# Reading a minibinder interface on a Salinicola RCK domain protein

The binder covers a patch of an RCK N-terminal domain-containing protein from Salinicola where helices, strands and loops meet. A helical tryptophan lies toward one side, strand residues offer aliphatic side chains and accessible backbone, and a tyrosine sits beside polar loops.

Target sequence: MPAVRAHSRKRIIICGSDSAHYGLLQRLRSHCDVLALVTTEPWQHNIRLDDVPLRYPSEVPSLYRRLSIDCLVIATEDDRLEIERATADDAHWQPQWRIGESLLEELDAGDRRR

The binder is a 66-residue minibinder that faces this patch with two helices.

Starting sequence: MKFTIEEIREMMEIILRQIYILEMYIEENADKISPEERKAARRMIRFLQRLQARLYRELEAKEAAQ

Modelled complex:
């Protein structure tokens, strides 16, 4: 399977559940498989936004491994800090991070070259 | 007339989406809507947030009863 990862859509988790993160979901889902958003609010846990589940920060390391996530997407650095605080006990876990707007710019540039 | 756990979750999903749509509308149209329109939209958001809190308490109660 020489080209699976090179030709498959990135699998991502969006790290937050504010309107900015919902905006990223709407824009990124045409390019990526968005498998979760992250929420700290108990009333949002396991609610789905456009069929994408909201999960707690503490679940992210397990989801990253089990769902073969390629990168974690943030809107701001505060999003990353929240995940890092919640997963401090898993300090050997080292995910790939992407800023959502930068990822969109990269993907949109790729579409224009095609 | 009682809602199931699944129906409550579906209602909460609809409400959350609507809250975000209104927040994005306010932000994207800040220079085009009047202060009165902005205030009315924010009142709707607060109403939806209260409704969601009420639905969440009902969901908690049903899950605890299982």
């Amino acid at each position: 399977m020489p080209a699976v990862r090179a030709h498959s859509r990135k699998r991502i988790i969006i790290c937050g559940s504010d309107s900015a993160h919902y905006g990223l979901l709407q824009r990124l889902r045409s390019h990526c498989d968005v498998l979760a958003l992250v929420t700290t609010e108990p009333w949002q846990h396991n609610i789905r936004l456009d069929d994408v589940p909201l999960r707690y920060p503490s679940e992210v390391p397990s989801l990253y491994r089990r769902l073969s996530i390629d990168c974690l997407v943030i809107a701001t650095e505060d999003d990353r800090l929240e995940i890092e605080r919640a997963t401090a006990d898993d300090a050997h876990w080292q995910p790939q991070w992407r800023i959502g707007e930068s990822l969109l710019e990269e993907l949109d540039a790729g579409d224009r070259r095609r | 007339m009682k809602f199931t756990i699944e129906e409550i979750r579906e209602m909460m999903e609809i409400i959350l989406r609507q809250i975000y749509i209104l927040e994005m509308y306010i932000e994207e149209n800040a220079d085009k809507i009047s202060p009165e329109e902005r205030k009315a939209a924010r009142r709707m958001i607060r109403f939806l947030q209260r409704l969601q809190a009420r639905l969440y308490r009902e969901l908690e109660a049903k899950e605890a009863a299982q």

In the binder's first helix, Met12 rests against target Trp43 and Ile47, Glu13 meets Ile47 and Arg48, and Leu16 covers Gln44 and Leu49. Binder Arg17 reaches target Tyr22 and Asp50, while binder Tyr20 lies by the Ser17 loop. From the second helix, Gln52 and Tyr56 both touch target Trp43. All structures and binding effects here are computed, and none has been measured.

## 1. L59R

Binder Leu59, in the second helix, has no stable contact with the target. With arginine there, the candidate comes out ahead in the prediction and becomes the current lead. Arg59 only grazes target Pro42, Trp43 and Ile47, so the gain may reflect a long, charged side chain suiting the interface rim.

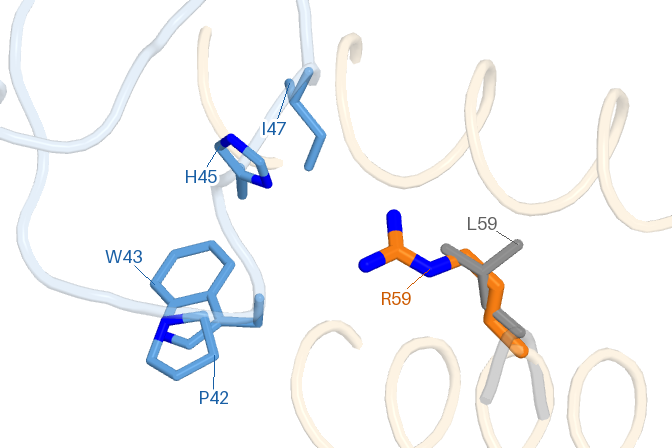
L59R, with the old side chain in gray, the new one in orange, and target Pro42, Trp43, His45 and Ile47 in blue. The close-ups each come from a single predicted structure, whose polar contacts are dashed; a bond that most other predictions lack is treated as absent in the text.

## 2. E23N+Y56I

Binder Glu23 lightly brushes target Ser19, and binder Tyr56 leans on Trp43. The pair is inferior by the score. Both replacements keep those contacts, and Arg59 gains a hydrogen bond to the Trp43 backbone, but binder Leu16 loses Trp43 and Tyr20 loses its hydrogen bond to target Gln44. This candidate alone cannot separate the mutations.

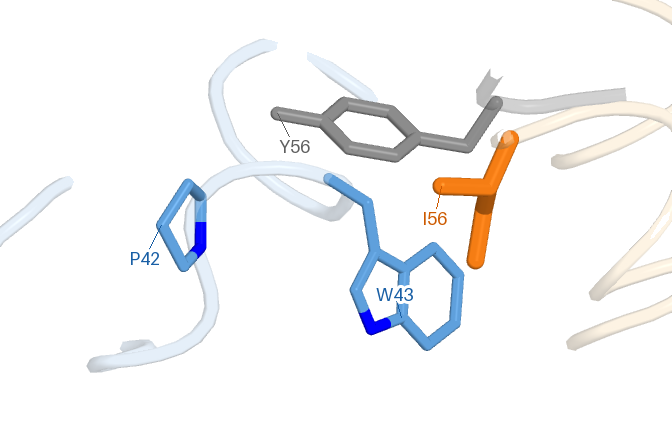
Y56I beside target Pro42 and Trp43.

## 3. E23N

Here only binder Glu23, at the fringe near target Ser19, changes. The candidate falls behind in the prediction. Asn23 still skims Ser19 and binder Met24 gains contact with it, but the same Leu16 and Tyr20 interactions disappear. E23N is therefore unfavorable without Y56I, perhaps because asparagine supports a helix less well than glutamate.

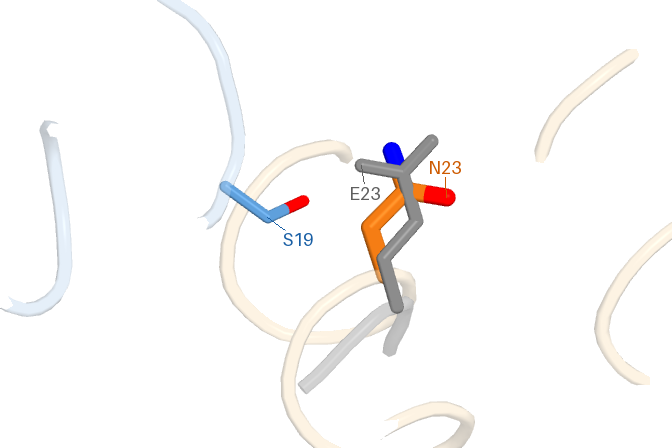
E23N next to target Ser19.

## 4. M12F+E13M

Binder Met12 sits against target Trp43 and Ile47, while Glu13 lies along Ile47 and Arg48 and hydrogen-bonds to the Arg48 backbone. This candidate comes out far behind in the prediction. It cannot be placed reliably on the target, so its contacts are unknown. Added bulk at 12 and loss of the carboxylate at 13 are both plausible causes.

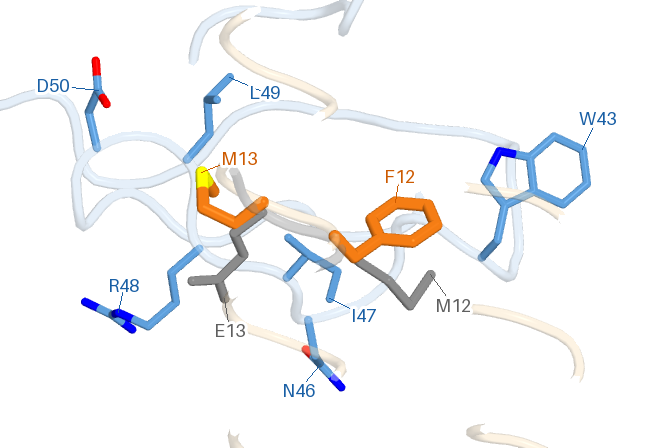
M12F+E13M with target Trp43 and the stretch from Asn46 to Asp50.

## 5. M24Q+R59V

In the current lead, Met24 covers target Tyr22 and Gly23, and Arg59 skirts the Trp43 patch. By the score, the double mutant is inferior. Gln24 hydrogen-bonds to target Gln26 and the Ser19 backbone, but Val59 makes no lasting contact, and binder Leu16 and Gln52 both lose Trp43. The new bonds may not repay the lost packing, though neither mutation is isolated.

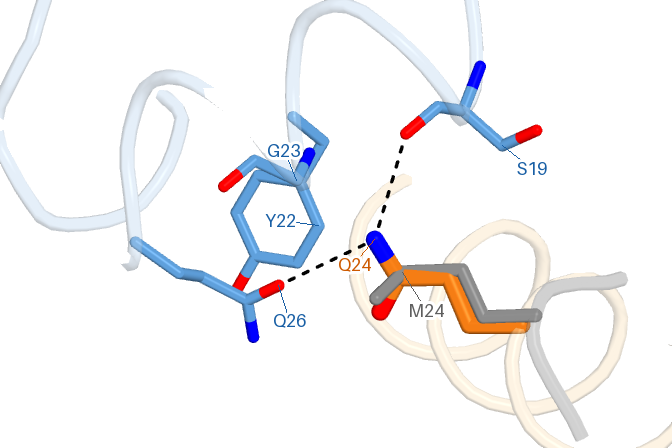
M24Q among target Ser19, Tyr22, Gly23 and Gln26.

## 6. M24N

Asparagine replaces binder Met24, which lies over target Tyr22 and Gly23. The prediction is about level, and the current lead stays. Asn24 settles against target Ser19 and hydrogen-bonds to its backbone, while binder Glu23 also draws closer to Ser19. Polar contact seems to compensate for the methionine's packing.

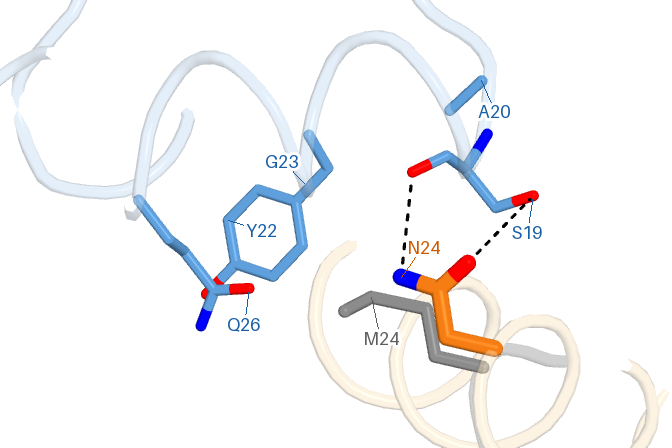
M24N with target Ser19, Tyr22, Gly23 and Gln26.

## 7. R17F

Binder Arg17 hydrogen-bonds to target Tyr22 and forms a salt bridge with Asp50. Phenylalanine here is inferior by the score. Its ring rests against Tyr22 but can make neither polar interaction, which probably explains the drop. Binder Leu16 also loses target Trp43.

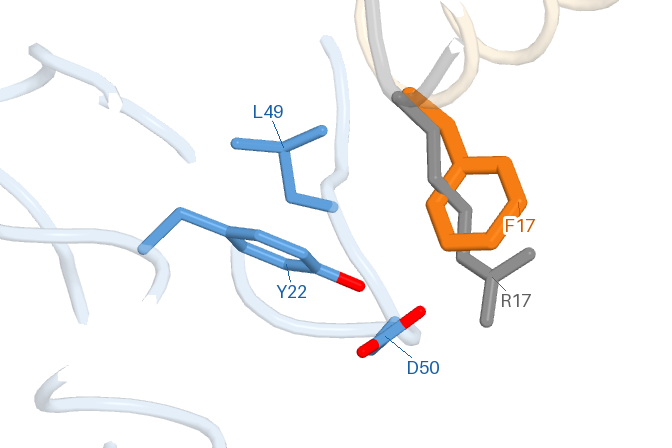
R17F near target Tyr22, Leu49 and Asp50.

## 8. M24T

Binder Met24, the contact for target Tyr22 and Gly23, becomes threonine. The prediction puts this candidate far behind. Thr24 scarcely reaches target Ser19, binder Leu16 and Gln52 lose Trp43, and Tyr20 loses its bond to Gln44. Since asparagine is tolerated, shortness or polarity alone is an unlikely cause. Threonine branches next to the backbone, which may disturb the helix or its seating.

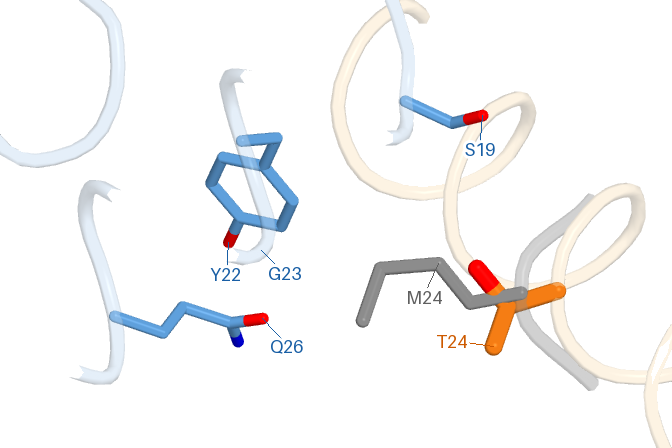
M24T facing target Ser19, Tyr22, Gly23 and Gln26.

## 9. E13D+E23V

Binder Glu13 spans target Ile47 and Arg48, while Glu23 just reaches Ser19. Together the mutations come out behind in the prediction. Asp13 keeps Arg48 and its backbone hydrogen bond but loses Ile47, and Val23 sits against Ser19. Binder Met12, Leu16 and Gln52 all lose target Trp43. The shorter acid may pull the helix out of position, although Val23 could also contribute.

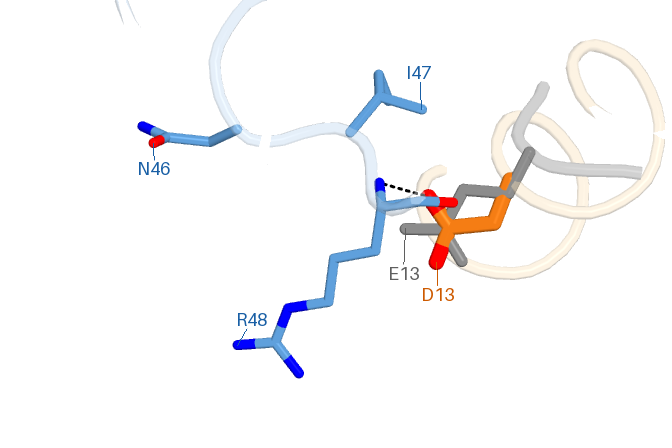
E13D alongside target Asn46, Ile47 and Arg48.

## 10. M12V

Valine replaces binder Met12, which bridges target Trp43 and Ile47. The result is inferior by the score. Val12 retains Trp43 but misses Ile47, and binder Tyr20 loses its bond to target Gln44. A longer, more flexible side chain appears to fit this surface better.

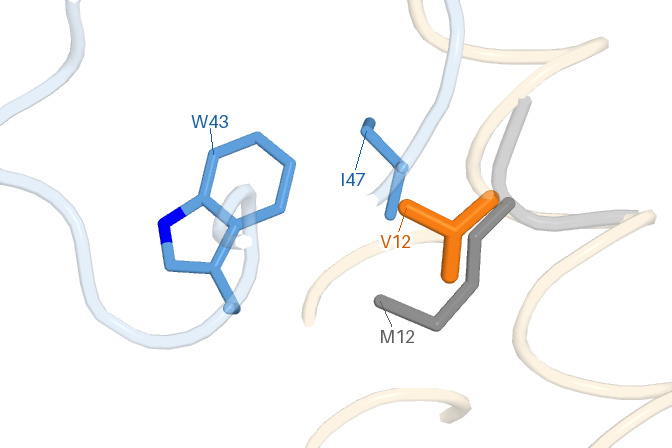
M12V with target Trp43 and Ile47.

## 11. E13M+M24F

These mutations replace binder Glu13, bonded to the target Arg48 backbone, and Met24, lying over Tyr22 and Gly23. The candidate is far inferior by the score, and no trustworthy bound arrangement emerges. It shares E13M with candidate 4, which casts suspicion on that mutation, but both candidates also add a phenylalanine.

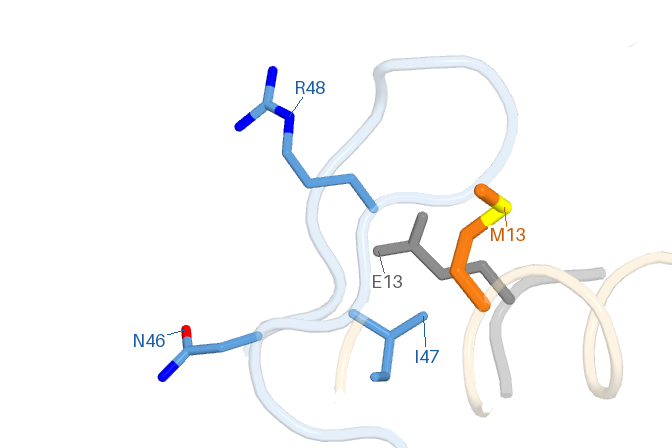
E13M with target Asn46, Ile47 and Arg48.

## 12. E13L

Binder Glu13, which contacts target Ile47 and bonds to the Arg48 backbone, is now mutated alone. Leucine comes out far behind in the prediction. It touches Ile47 and Leu49 but gives up Arg48, and binder Tyr20 loses its bond to Gln44. Together with the aspartate and methionine candidates, this suggests that the target strand favors a hydrogen-bond acceptor with glutamate's reach.

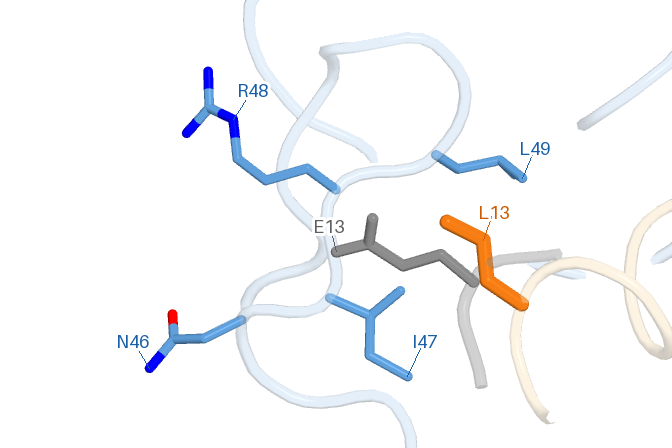
E13L along target Asn46, Ile47, Arg48 and Leu49.

## 13. R17Y

Tyrosine takes the place of binder Arg17, the partner of target Tyr22 and Asp50. By the score it is inferior. Tyr17 lies against Tyr22 without the hydrogen bond or salt bridge, and binder Tyr20 loses its bond to Gln44. Even with a hydroxyl, a neutral ring apparently cannot replace a positive charge opposite an aspartate.

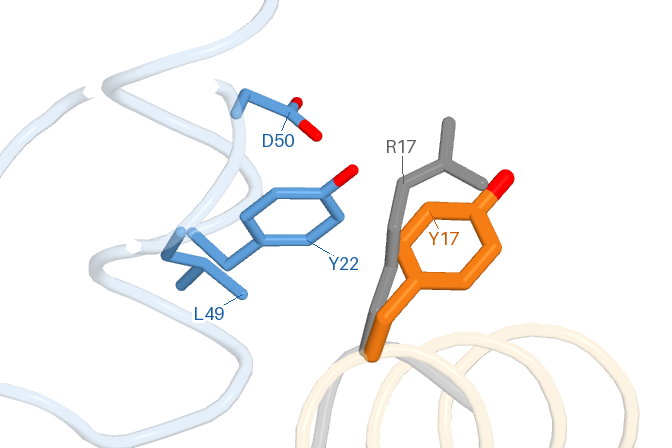
R17Y beside target Tyr22, Leu49 and Asp50.

## 14. R17Y+E23S

This candidate changes binder Arg17, paired with target Asp50 and Tyr22, along with Glu23, loosely touching Ser19. It comes out behind the current lead in the prediction. Tyr17 again meets Tyr22, and Ser23 grazes Ser19. Binder Leu16 trades target Trp43 for Leu54, and binder Glu27 gains a hydrogen bond to Ser19 as Tyr20 loses its bond to Gln44. The additions seem unable to offset the missing salt bridge.

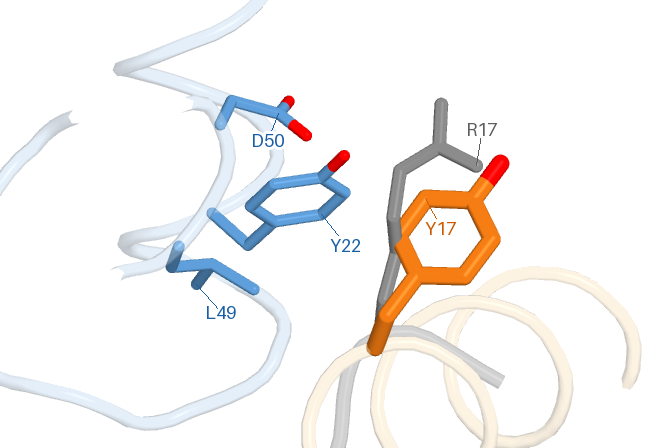
R17Y with target Tyr22, Leu49 and Asp50.

## 15. R59I

Binder Arg59 has only glancing contact with target Pro42, Trp43 and Ile47. Isoleucine proves inferior by the score. It finds no consistent partner, and binder Leu16 loses Trp43. Like the original leucine, it may leave a hydrophobic group at the rim with no target surface to cover.

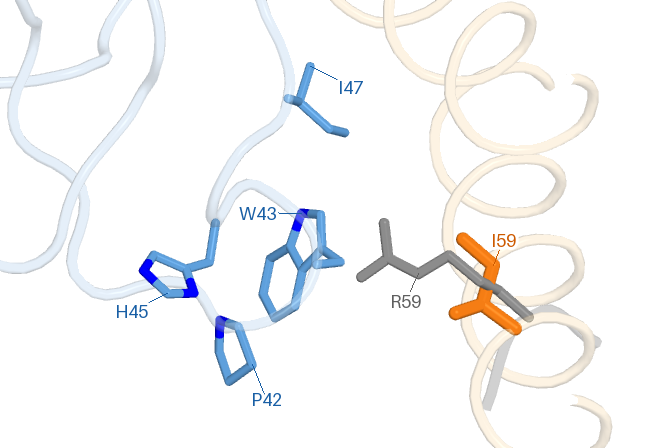
R59I near target Pro42, Trp43, His45 and Ile47.

## 16. Y20F+R59L

Binder Tyr20 nestles among target Ser17, Asp18, Ser19, Tyr22 and Leu49, hydrogen-bonding to Gln44 and the Ser17 backbone, while Arg59 brushes the Trp43 patch. The score is essentially unchanged, so the current lead stays. Phe20 keeps the packing without the hydrogen bonds, Leu59 has no stable contact, and binder Leu16 loses Trp43. Since R59L reverses an earlier gain, Y20F may be compensating.

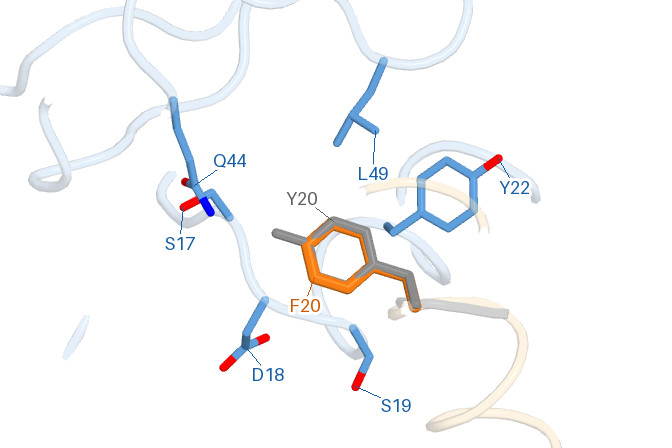
Y20F among target Ser17, Asp18, Ser19, Tyr22, Gln44 and Leu49.

## 17. Y20F+R59K

Binder Tyr20 again loses the hydroxyl that reaches target Ser17 and Gln44, while Arg59, near Trp43, becomes lysine. This pair is superior by the score and becomes the current lead. Phe20 preserves the ring's packing, Lys59 holds no steady contact, and binder Leu16 loses Trp43.

Only position 59 differs from candidate 16, so lysine is favored over leucine, although the contacts do not explain why. Charge or solvent exposure may matter. Tyr20's hydrogen bonds look dispensable, perhaps because they barely repay the cost of removing water from the hydroxyl.

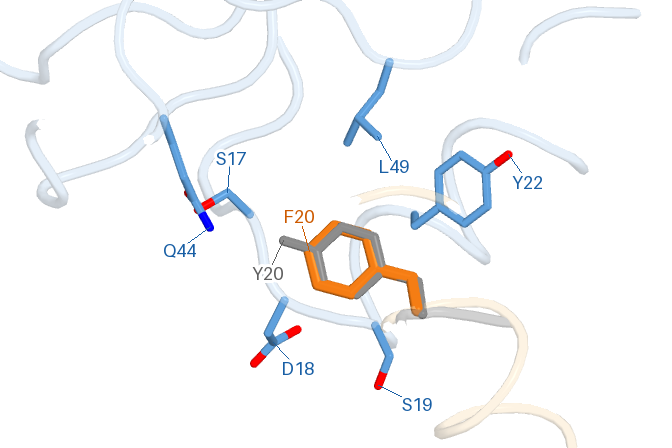
Y20F with target Ser17, Asp18, Ser19, Tyr22, Gln44 and Leu49.

## 18. F20L+M24N

Binder Phe20 touches target Ser17, Asp18, Ser19, Tyr22 and Leu49, and Met24 now covers Ser19, Tyr22 and Gly23. The candidate roughly ties in the prediction and is not carried forward. Leu20 retains Asp18, Tyr22 and Leu49, while Asn24 only skims Ser19. An aromatic ring at 20 seems unnecessary, though opposing effects could be cancelling.

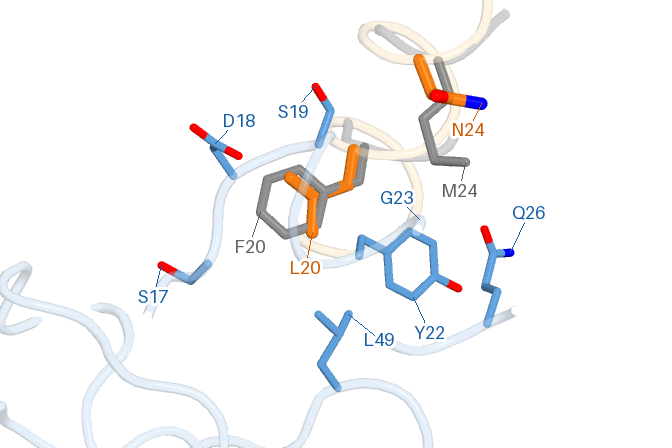
F20L+M24N with target residues including Asp18, Ser19, Tyr22, Gly23 and Leu49.

## 19. F20L+Q52S

Binder Phe20, between the target's Ser17 loop and Leu49, changes together with Gln52, which leans on Trp43. The candidate comes out ahead in the prediction and becomes the current lead. Leu20 contacts Asp18, Tyr22 and Leu49, while Ser52 has no persistent partner. The reduced contacts do not explain the gain. Smaller side chains might let the helices settle better, but neither mutation can be credited alone.

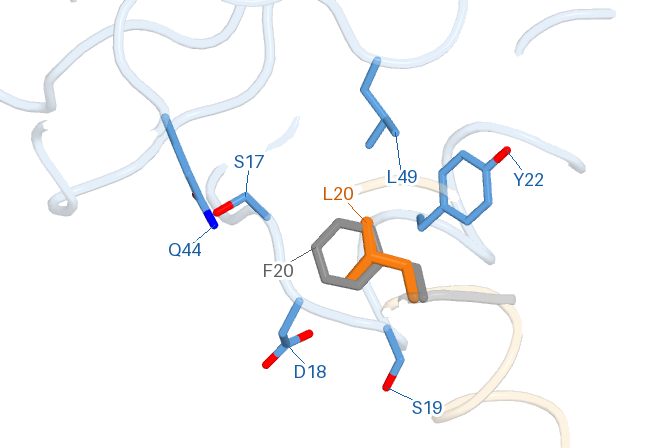
F20L among target Ser17, Asp18, Ser19, Tyr22, Gln44 and Leu49.

## The resulting design and what the target favors

Candidate 19 is the best overall and comes out far ahead of the starting design in the prediction, with a confidently modelled interface. Relative to the start, it carries Y20L+Q52S+L59K.

Final sequence: MKFTIEEIREMMEIILRQILILEMYIEENADKISPEERKAARRMIRFLQRLSARLYREKEAKEAAQ

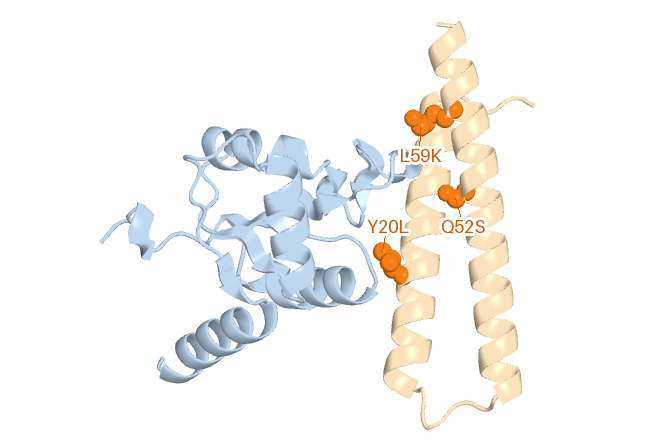
The final complex, with the target in pale blue, the binder in pale orange and side chains that differ from the start as orange spheres.

The binder's first helix carries most of the modelled interface. The predictions favor glutamate at 13 to reach the target's Arg48 backbone, and arginine at 17 to engage Tyr22 and Asp50. Around these they favor nonpolar packing: binder Met12 on Trp43, Leu16 on Gln44, Ile47 and Leu49, and leucine or phenylalanine at 20 against Tyr22 and Leu49. Binder Met24 covers the helix around target Gly23, with asparagine a tolerated alternative.

At the edges, binder Arg9 touches target Ile47, Glu27 hydrogen-bonds to Ser19, and Tyr56 covers Pro42 and Trp43, though none of these is mutated alone. Binder position 59 does best with lysine or arginine, and serine is acceptable at 52 alongside Leu20.

The predictions argue against hydrophobic residues at binder positions 13 and 59, aromatic rings at 17, valine at 12, asparagine at 23 and especially threonine at 24. They favor keeping the polar anchors at 13 and 17, with well-fitting nonpolar side chains around them, over simply adding hydrogen bonds.